Q: What surface does this antibody Fv cover on its target, a bacterial surface layer protein A domain-containing protein?

Target: MKHRFLVTAMASIMLLGGTGAVSAVTAQPVQAISKHSWHWHEVKTTKDVKVYKLRYPLYKAPKFSFWLAKGSYVDVRYFGNNHYYEVRGDLGRGTHIVKGSSTRWFRNA

Starting Fv: VH: QVQLVQSGAEVKKPGSSVKVSCKASGGTFDNNAIHWVRQAPGQGLEWIGRIGTMTGRTNYNQKFKGRATITADKSTSTAYMELSSLRSEDTAVYYCARFVVSIDYDRTYWGQGTLVTVSS VL: QIQLTQSPSSLSASVGDRVTITCSASSSDIEIYWYQQKPGKAPKAWIYYTNKLASGVPSRFSGSGSGTDYTLTISSLQPEDFATYYCQQHEHLPFTFGGGTKVEIK

Structure prediction before any mutation:
Amino acid sequence: MKHRFLVTAMASIMLLGGTGAVSAVTAQPVQAISKHSWHWHEVKTTKDVKVYKLRYPLYKAPKFSFWLAKGSYVDVRYFGNNHYYEVRGDLGRGTHIVKGSSTRWFRNA
Amino acid sequence: QVQLVQSGAEVKKPGSSVKVSCKASGGTFDNNAIHWVRQAPGQGLEWIGRIGTMTGRTNYNQKFKGRATITADKSTSTAYMELSSLRSEDTAVYYCARFVVSIDYDRTYWGQGTLVTVSS
Amino acid sequence: QIQLTQSPSSLSASVGDRVTITCSASSSDIEIYWYQQKPGKAPKAWIYYTNKLASGVPSRFSGSGSGTDYTLTISSLQPEDFATYYCQQHEHLPFTFGGGTKVEIK
Repeated sequence: MKHRFLVTAMASIMLLGGTGAVSAVTAQPVQAISKHSWHWHEVKTTKDVKVYKLRYPLYKAPKFSFWLAKGSYVDVRYFGNNHYYEVRGDLGRGTHIVKGSSTRWFRNA
Repeated sequence: QVQLVQSGAEVKKPGSSVKVSCKASGGTFDNNAIHWVRQAPGQGLEWIGRIGTMTGRTNYNQKFKGRATITADKSTSTAYMELSSLRSEDTAVYYCARFVVSIDYDRTYWGQGTLVTVSS
Repeated sequence: QIQLTQSPSSLSASVGDRVTITCSASSSDIEIYWYQQKPGKAPKAWIYYTNKLASGVPSRFSGSGSGTDYTLTISSLQPEDFATYYCQQHEHLPFTFGGGTKVEIK
């Protein structure tokens, strides 16, 4: 795992019902998903990027499939040992990837 | 080829709700977003919202937030759009769609449309 | 929200005419998608990524533009081209469409 960024967003919780049990709950940050998270998370692309399709057996090099347009909303997850993102969202059949570890081609949505 | 097949036309009274279905065939429902768009008679196209079919995440046009609910059922490859508190101005053809994200080829699909008529 | 303004809203033309439809965007950071719609039918993908023809679209159609100004051009109008054409952006939520341009026979 090369990079994991956690951004905590704060949320307020109003306690109802108890007059003697009111806890002052500070706004708790909502956890932001790291750009290098291995969990699926939605992103918006900020540039056109090459998408490759995995071939099987996996020792075969991935094959170029298409250019993903900038401004696209897709789901990604990062595989640090393989140095690629898996991408999904209306891309057709097969396992689609963006090669490399760069976080500069997208923003977390 | 992917097809999006929608449920049939509906006639509704003001204040009621309607739920339109959109069934995907061709084995591409997973890993796809389904969008809902409507078109009032003689008018243009208006985006209602979307659902990511794998994550269940939704986004709505603010105009419909609070009245529109978009859901998906992976086991039947079907998305749904429910619109509540219907008014006469909600009379429209409702489409489901998938929009292209590739620069190199088009993968856009539209359902056939579902006419919803709201009248007293 | 990105506004798309199509011009003209309608036009009348003869078979063989060159037809140009414009789409002006309120933001310069987008690609434009065009759809053809005939009465009683769902829209059909026509031009994607500003200048690429959807499958089956005749070569007399072309798309162009950059910045805020985009066009759909028909080099020699045919009878089957009479329809309403819509531009769209789907890069920024909420997704938006132009108001449409109805192309009618003269």

A: Numbering each chain sequentially, it covers the target's strands and loop from F66 to Y73, along with E42, D48 and the R88 to D90 loop. All structures and binding effects here come from modelling and assessing interfaces, not from measurement.

Q: What does VH D104R do?

A: VH D104, in CDR-H3, lies against target F66 and hydrogen-bonds to the backbone of target W67. The swap is predicted to weaken binding greatly. No reliable pose emerges, but arginine probably cannot replace aspartate as a hydrogen-bond acceptor.

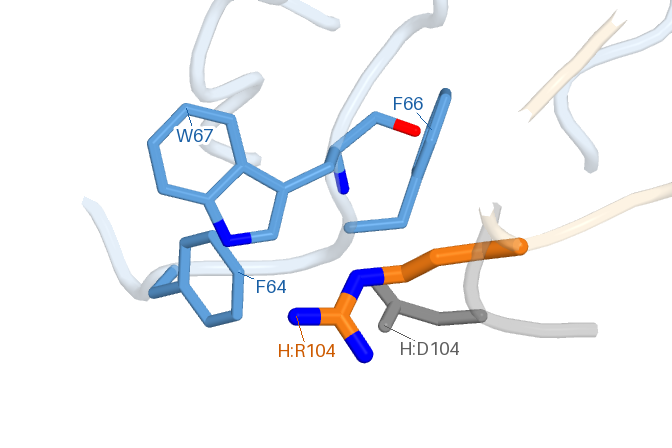
VH D104R beside target F64, F66 and W67, with the old side chain gray, the new one orange and target residues blue. The close-ups each come from a single predicted structure, whose polar contacts are dashed; the text counts only contacts that most of the models share.

Q: And VL L93T?

A: VL L93, in CDR-L3, rests on target Y73. This mutant is a far poorer predicted binder. Its placement is uncertain; smaller, more polar threonine may cover the aromatic ring less well.

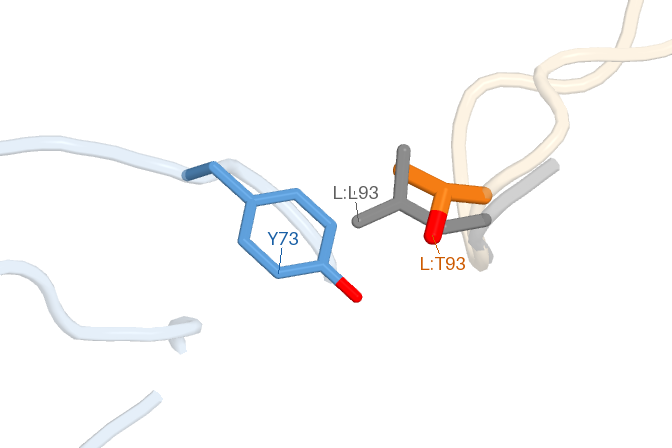
VL L93T overlaid on the earlier pose, with target Y73.

Q: What about VL E91D?

A: VL E91 touches target K70 and G71, forming a salt bridge with the lysine. The swap is expected to hurt. The model settles on no pose, but since the charge is kept, the shorter reach is a plausible cause.

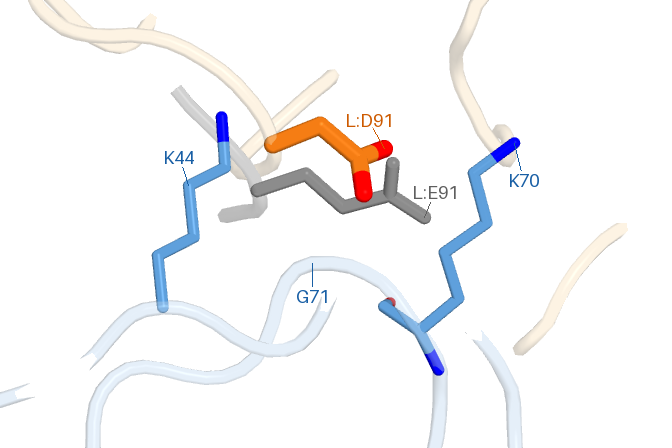
VL E91D with target K44, K70 and G71.

Q: How does VH R57N fare?

A: VH R57, in CDR-H2, only grazes target E42. The swap is predicted to strengthen binding and enters the working design. Asparagine hydrogen-bonds to E42, suggesting that a short polar group fits here better than a long, poorly engaged positive one.

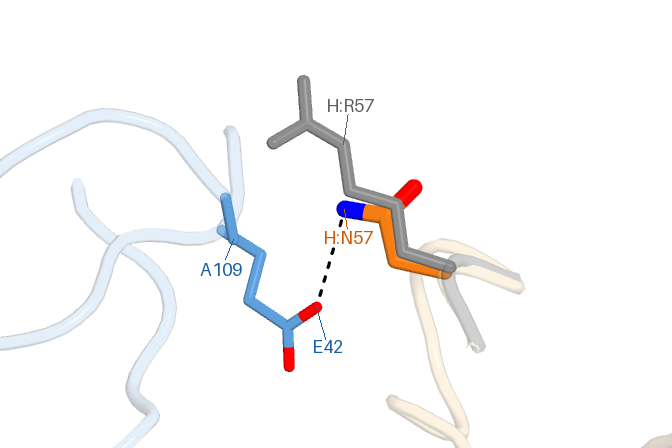
VH R57N with target E42 and A109, the old binder overlaid on the new pose.

Q: What of VH D104R + VL H92S + VL L93Q?

A: VH D104 holds target F66 and W67, while VL H92 and L93 brush target K44, and L93 also skims target Y73. The mutant is much less likely to bind, by the model, and lacks a dependable pose. D104R, damaging alone, could suffice to explain this; the VL effects cannot be separated.

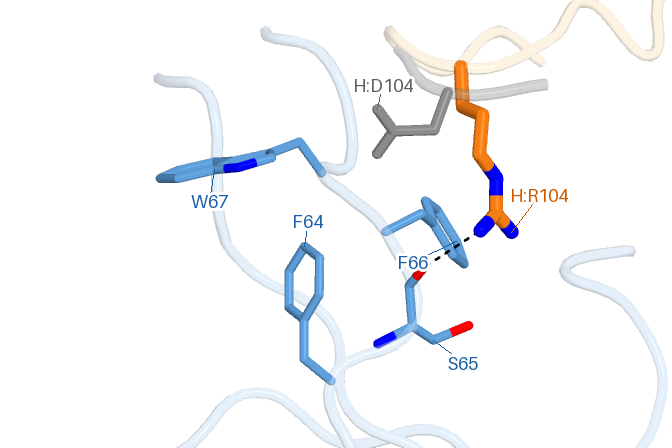
VH D104R with target F64, S65, F66 and W67.

Q: What happens with VH R50N?

A: VH R50, in CDR-H2, forms a salt bridge with target E42 and leans on target Y73. The swap is expected to reduce affinity sharply. Its new contacts are uncertain, but asparagine presumably lacks the charge and length to serve both partners.

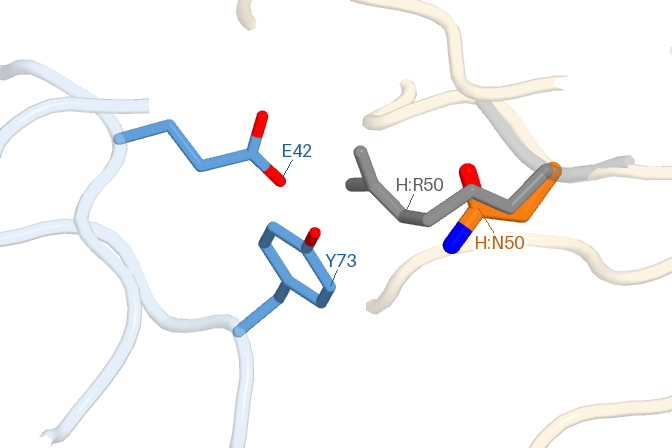
VH R50N overlaid on the earlier pose, with target E42 and Y73.

Q: And VH D30E + VH R50K + VL H92L?

A: VH D30 lightly touches target R88 and G89, VH R50 engages target E42 and Y73, and VL H92 grazes target K44. Together the swaps are expected to hurt badly, leaving no trustworthy pose. Lysine may be a poor substitute for arginine's flat, branched tip, though either companion swap could contribute.

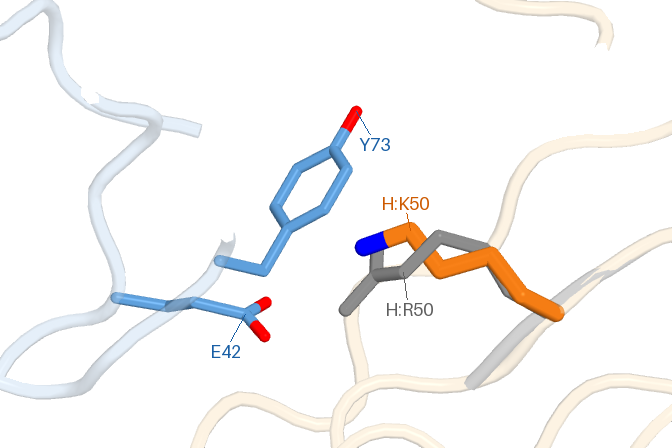
VH R50K overlaid on the earlier pose, with target E42 and Y73.

Q: How about VH N31P + VH V100G + VL Y49H?

A: In the working design, VH N31 brushes target G89 and D90, and VH V100 has no lasting target contact. VL Y49 hydrogen-bonds to target D48 and rests on target A69. The combination is expected to enhance affinity, and all three swaps carry forward.

VH P31 sits against target R88 and G89, with backbone hydrogen bonds to G89 and D90. VH G100 still has no steady partner, and VL H49 merely skims A69. Proline may hold CDR-H1 in a shape that suits the target loop, but no swap can be credited alone.

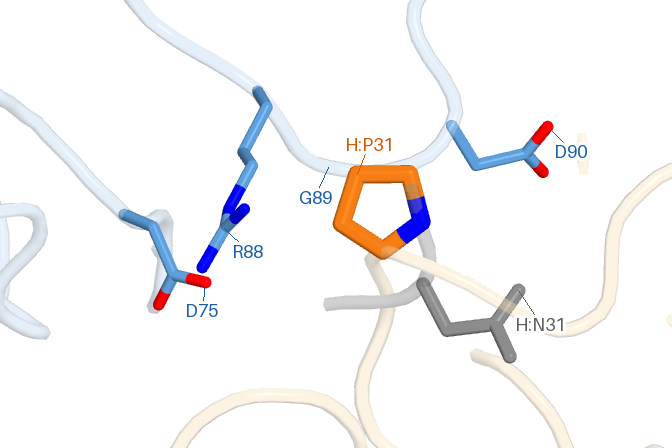
VH N31P with target D75, R88, G89 and D90.

Q: What does VH P31T + VH R50V + VL E91W do?

A: VH P31 meets the target's R88 to D90 loop, and VH R50 meets target E42 and Y73. VL E91 now touches target G71 and has a backbone hydrogen bond with target K44. This is a far poorer predicted binder, with no clear placement. Losing the arginine's salt bridge would fit the other VH R50 mutants, although the bulky tryptophan or missing proline may also matter.

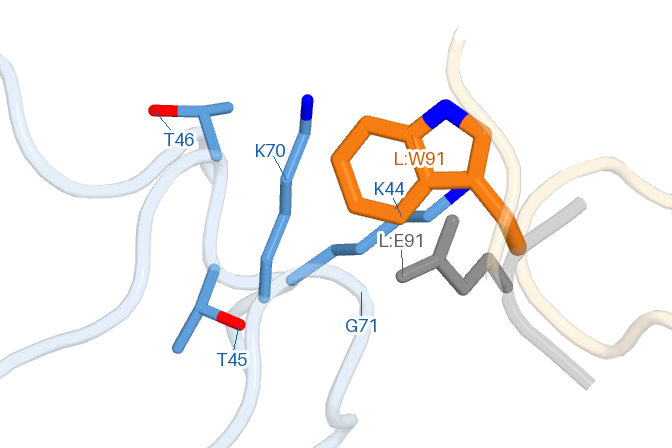
VL E91W with target K44, T45, T46, K70 and G71.

Q: And VH G52H?

A: VH G52, in CDR-H2, scarcely reaches target E42. The swap is predicted to weaken binding. Histidine contacts target E42 and D75, hydrogen-bonding to the latter, and CDR-H1 and CDR-H3 gain contacts too. However, VH R50 leaves target Y73, VH T55 leaves E42, and VH R98 loses its salt bridge to target D90. The added bulk may shift the surrounding interface.

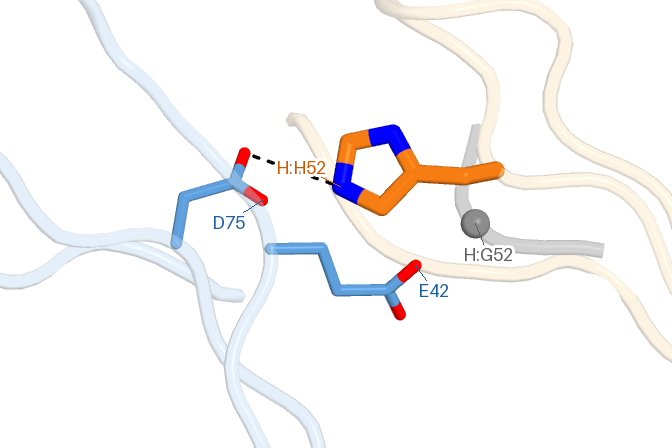
VH G52H with target E42 and D75.

Q: What about VH M54F?

A: VH M54 lies against target R88. Predicted binding is about the same, so the working design keeps methionine. Phenylalanine meets R88 too, suggesting that either hydrophobic side chain can cover it.

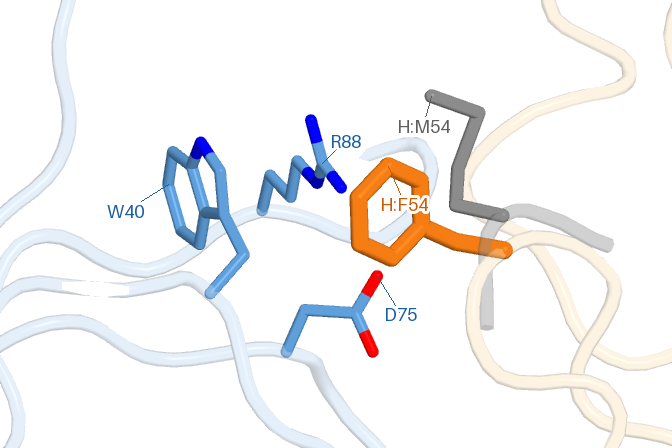
VH M54F with target W40, D75 and R88.

Q: How does VH T55Y fare?

A: VH T55 nestles against target E42. The swap is expected to reduce affinity. Tyrosine instead reaches target residues H3 and W40 and hydrogen-bonds to target R88, while the salt bridge from VH R98 to target D90 disappears. The new contacts apparently do not repay what is lost.

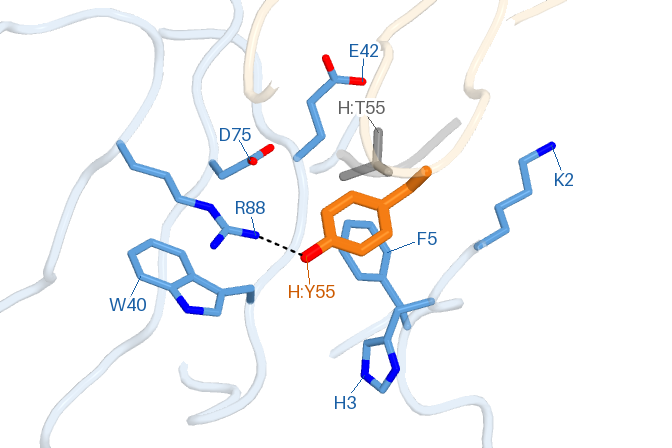
VH T55Y with target residues including H3, W40, E42 and R88.

Q: What happens with VH P31L?

A: VH P31 contacts target R88 and G89 and bonds through its backbone to target G89 and D90. The swap is expected to help and joins the working design. Leucine rests on D90, VH D30 gains contact with R88, and VH Y109 touches and hydrogen-bonds to D90, though VH R98 no longer lies against it. The benefit may come from neighbours settling differently around this target loop.

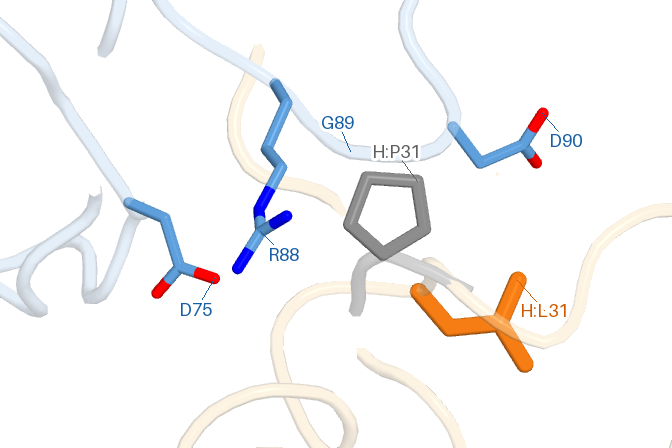
VH P31L with target D75, R88, G89 and D90.

Q: And VH G52R?

A: VH G52 still only grazes target E42. The mutant is much less likely to bind, by the model. Arginine forms salt bridges with target E42 and D75 and touches target V74, while VH N32 gains contact with target D90. VH D30 escapes the like charge of D75 but loses its contact with target R88 and its backbone bond to D90. Contacts alone hardly explain so large a drop; as with histidine, there may be too little room.

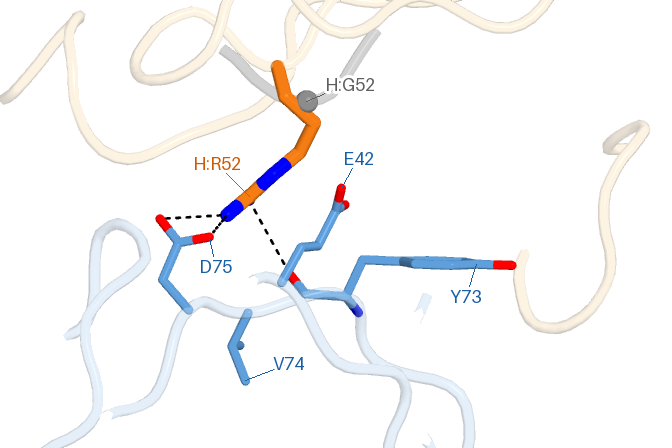
VH G52R with target E42, Y73, V74 and D75.

Q: What of VH S102G + VH I103F + VL L93Y?

A: VH S102 touches target F66. VH I103 fits against target D48, W67 and A69, pairing backbones with W67, and VL L93 brushes target K44 and Y73. The swaps are predicted to weaken binding greatly, and no pose is reliable. Glycine may loosen CDR-H3 or the rings may crowd the interface, but their effects cannot be told apart.

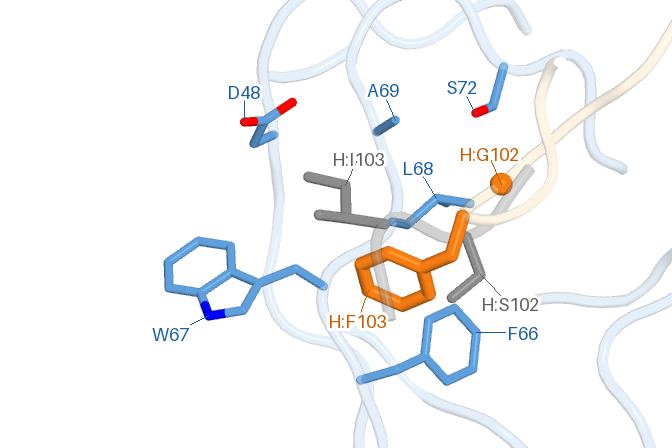
VH S102G + VH I103F with target D48, F66, W67, L68, A69 and S72.

Q: Which design comes out best overall?

A: The one carrying VH N31L + VH R57N + VH V100G + VL Y49H relative to the start. It is a far better predicted binder than the starting Fv, with a confidently modelled interface.

Its sequence: VH: QVQLVQSGAEVKKPGSSVKVSCKASGGTFDLNAIHWVRQAPGQGLEWIGRIGTMTGNTNYNQKFKGRATITADKSTSTAYMELSSLRSEDTAVYYCARFGVSIDYDRTYWGQGTLVTVSS VL: QIQLTQSPSSLSASVGDRVTITCSASSSDIEIYWYQQKPGKAPKAWIYHTNKLASGVPSRFSGSGSGTDYTLTISSLQPEDFATYYCQQHEHLPFTFGGGTKVEIK

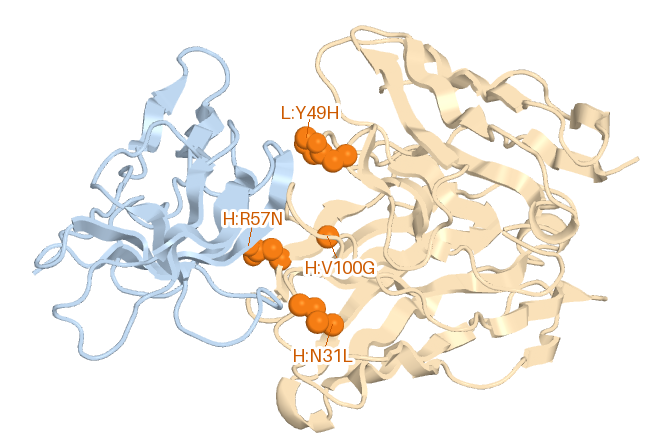
The whole final complex, target pale blue and binder pale orange, with side chains that differ from the start as orange spheres.

Q: So what does this target want from a binder?

A: The predictions favor VH V101 to Y105 lying along target F66 to A69, with paired backbones, aliphatic side chains at VH 101 and 103, and aspartate at VH 104. Around target E42, they favor arginine at VH 50, supported by compact polar threonine at VH 55 and asparagine at VH 57.

At the target's R88 to D90 loop, they prefer leucine at VH 31 and accept methionine or phenylalanine at VH 54. In the final model, VH D30 pairs with target R88 and VH R107 with target D90, while VL D29 and E91 pair with target K70. Glutamate is favored over aspartate at VL 91, and leucine over threonine at VL 93.

The predictions argue against reversing the charge at VH 104, replacing VH R50, or putting bulky residues at VH 52 or 55, even when they offer new hydrogen bonds or salt bridges.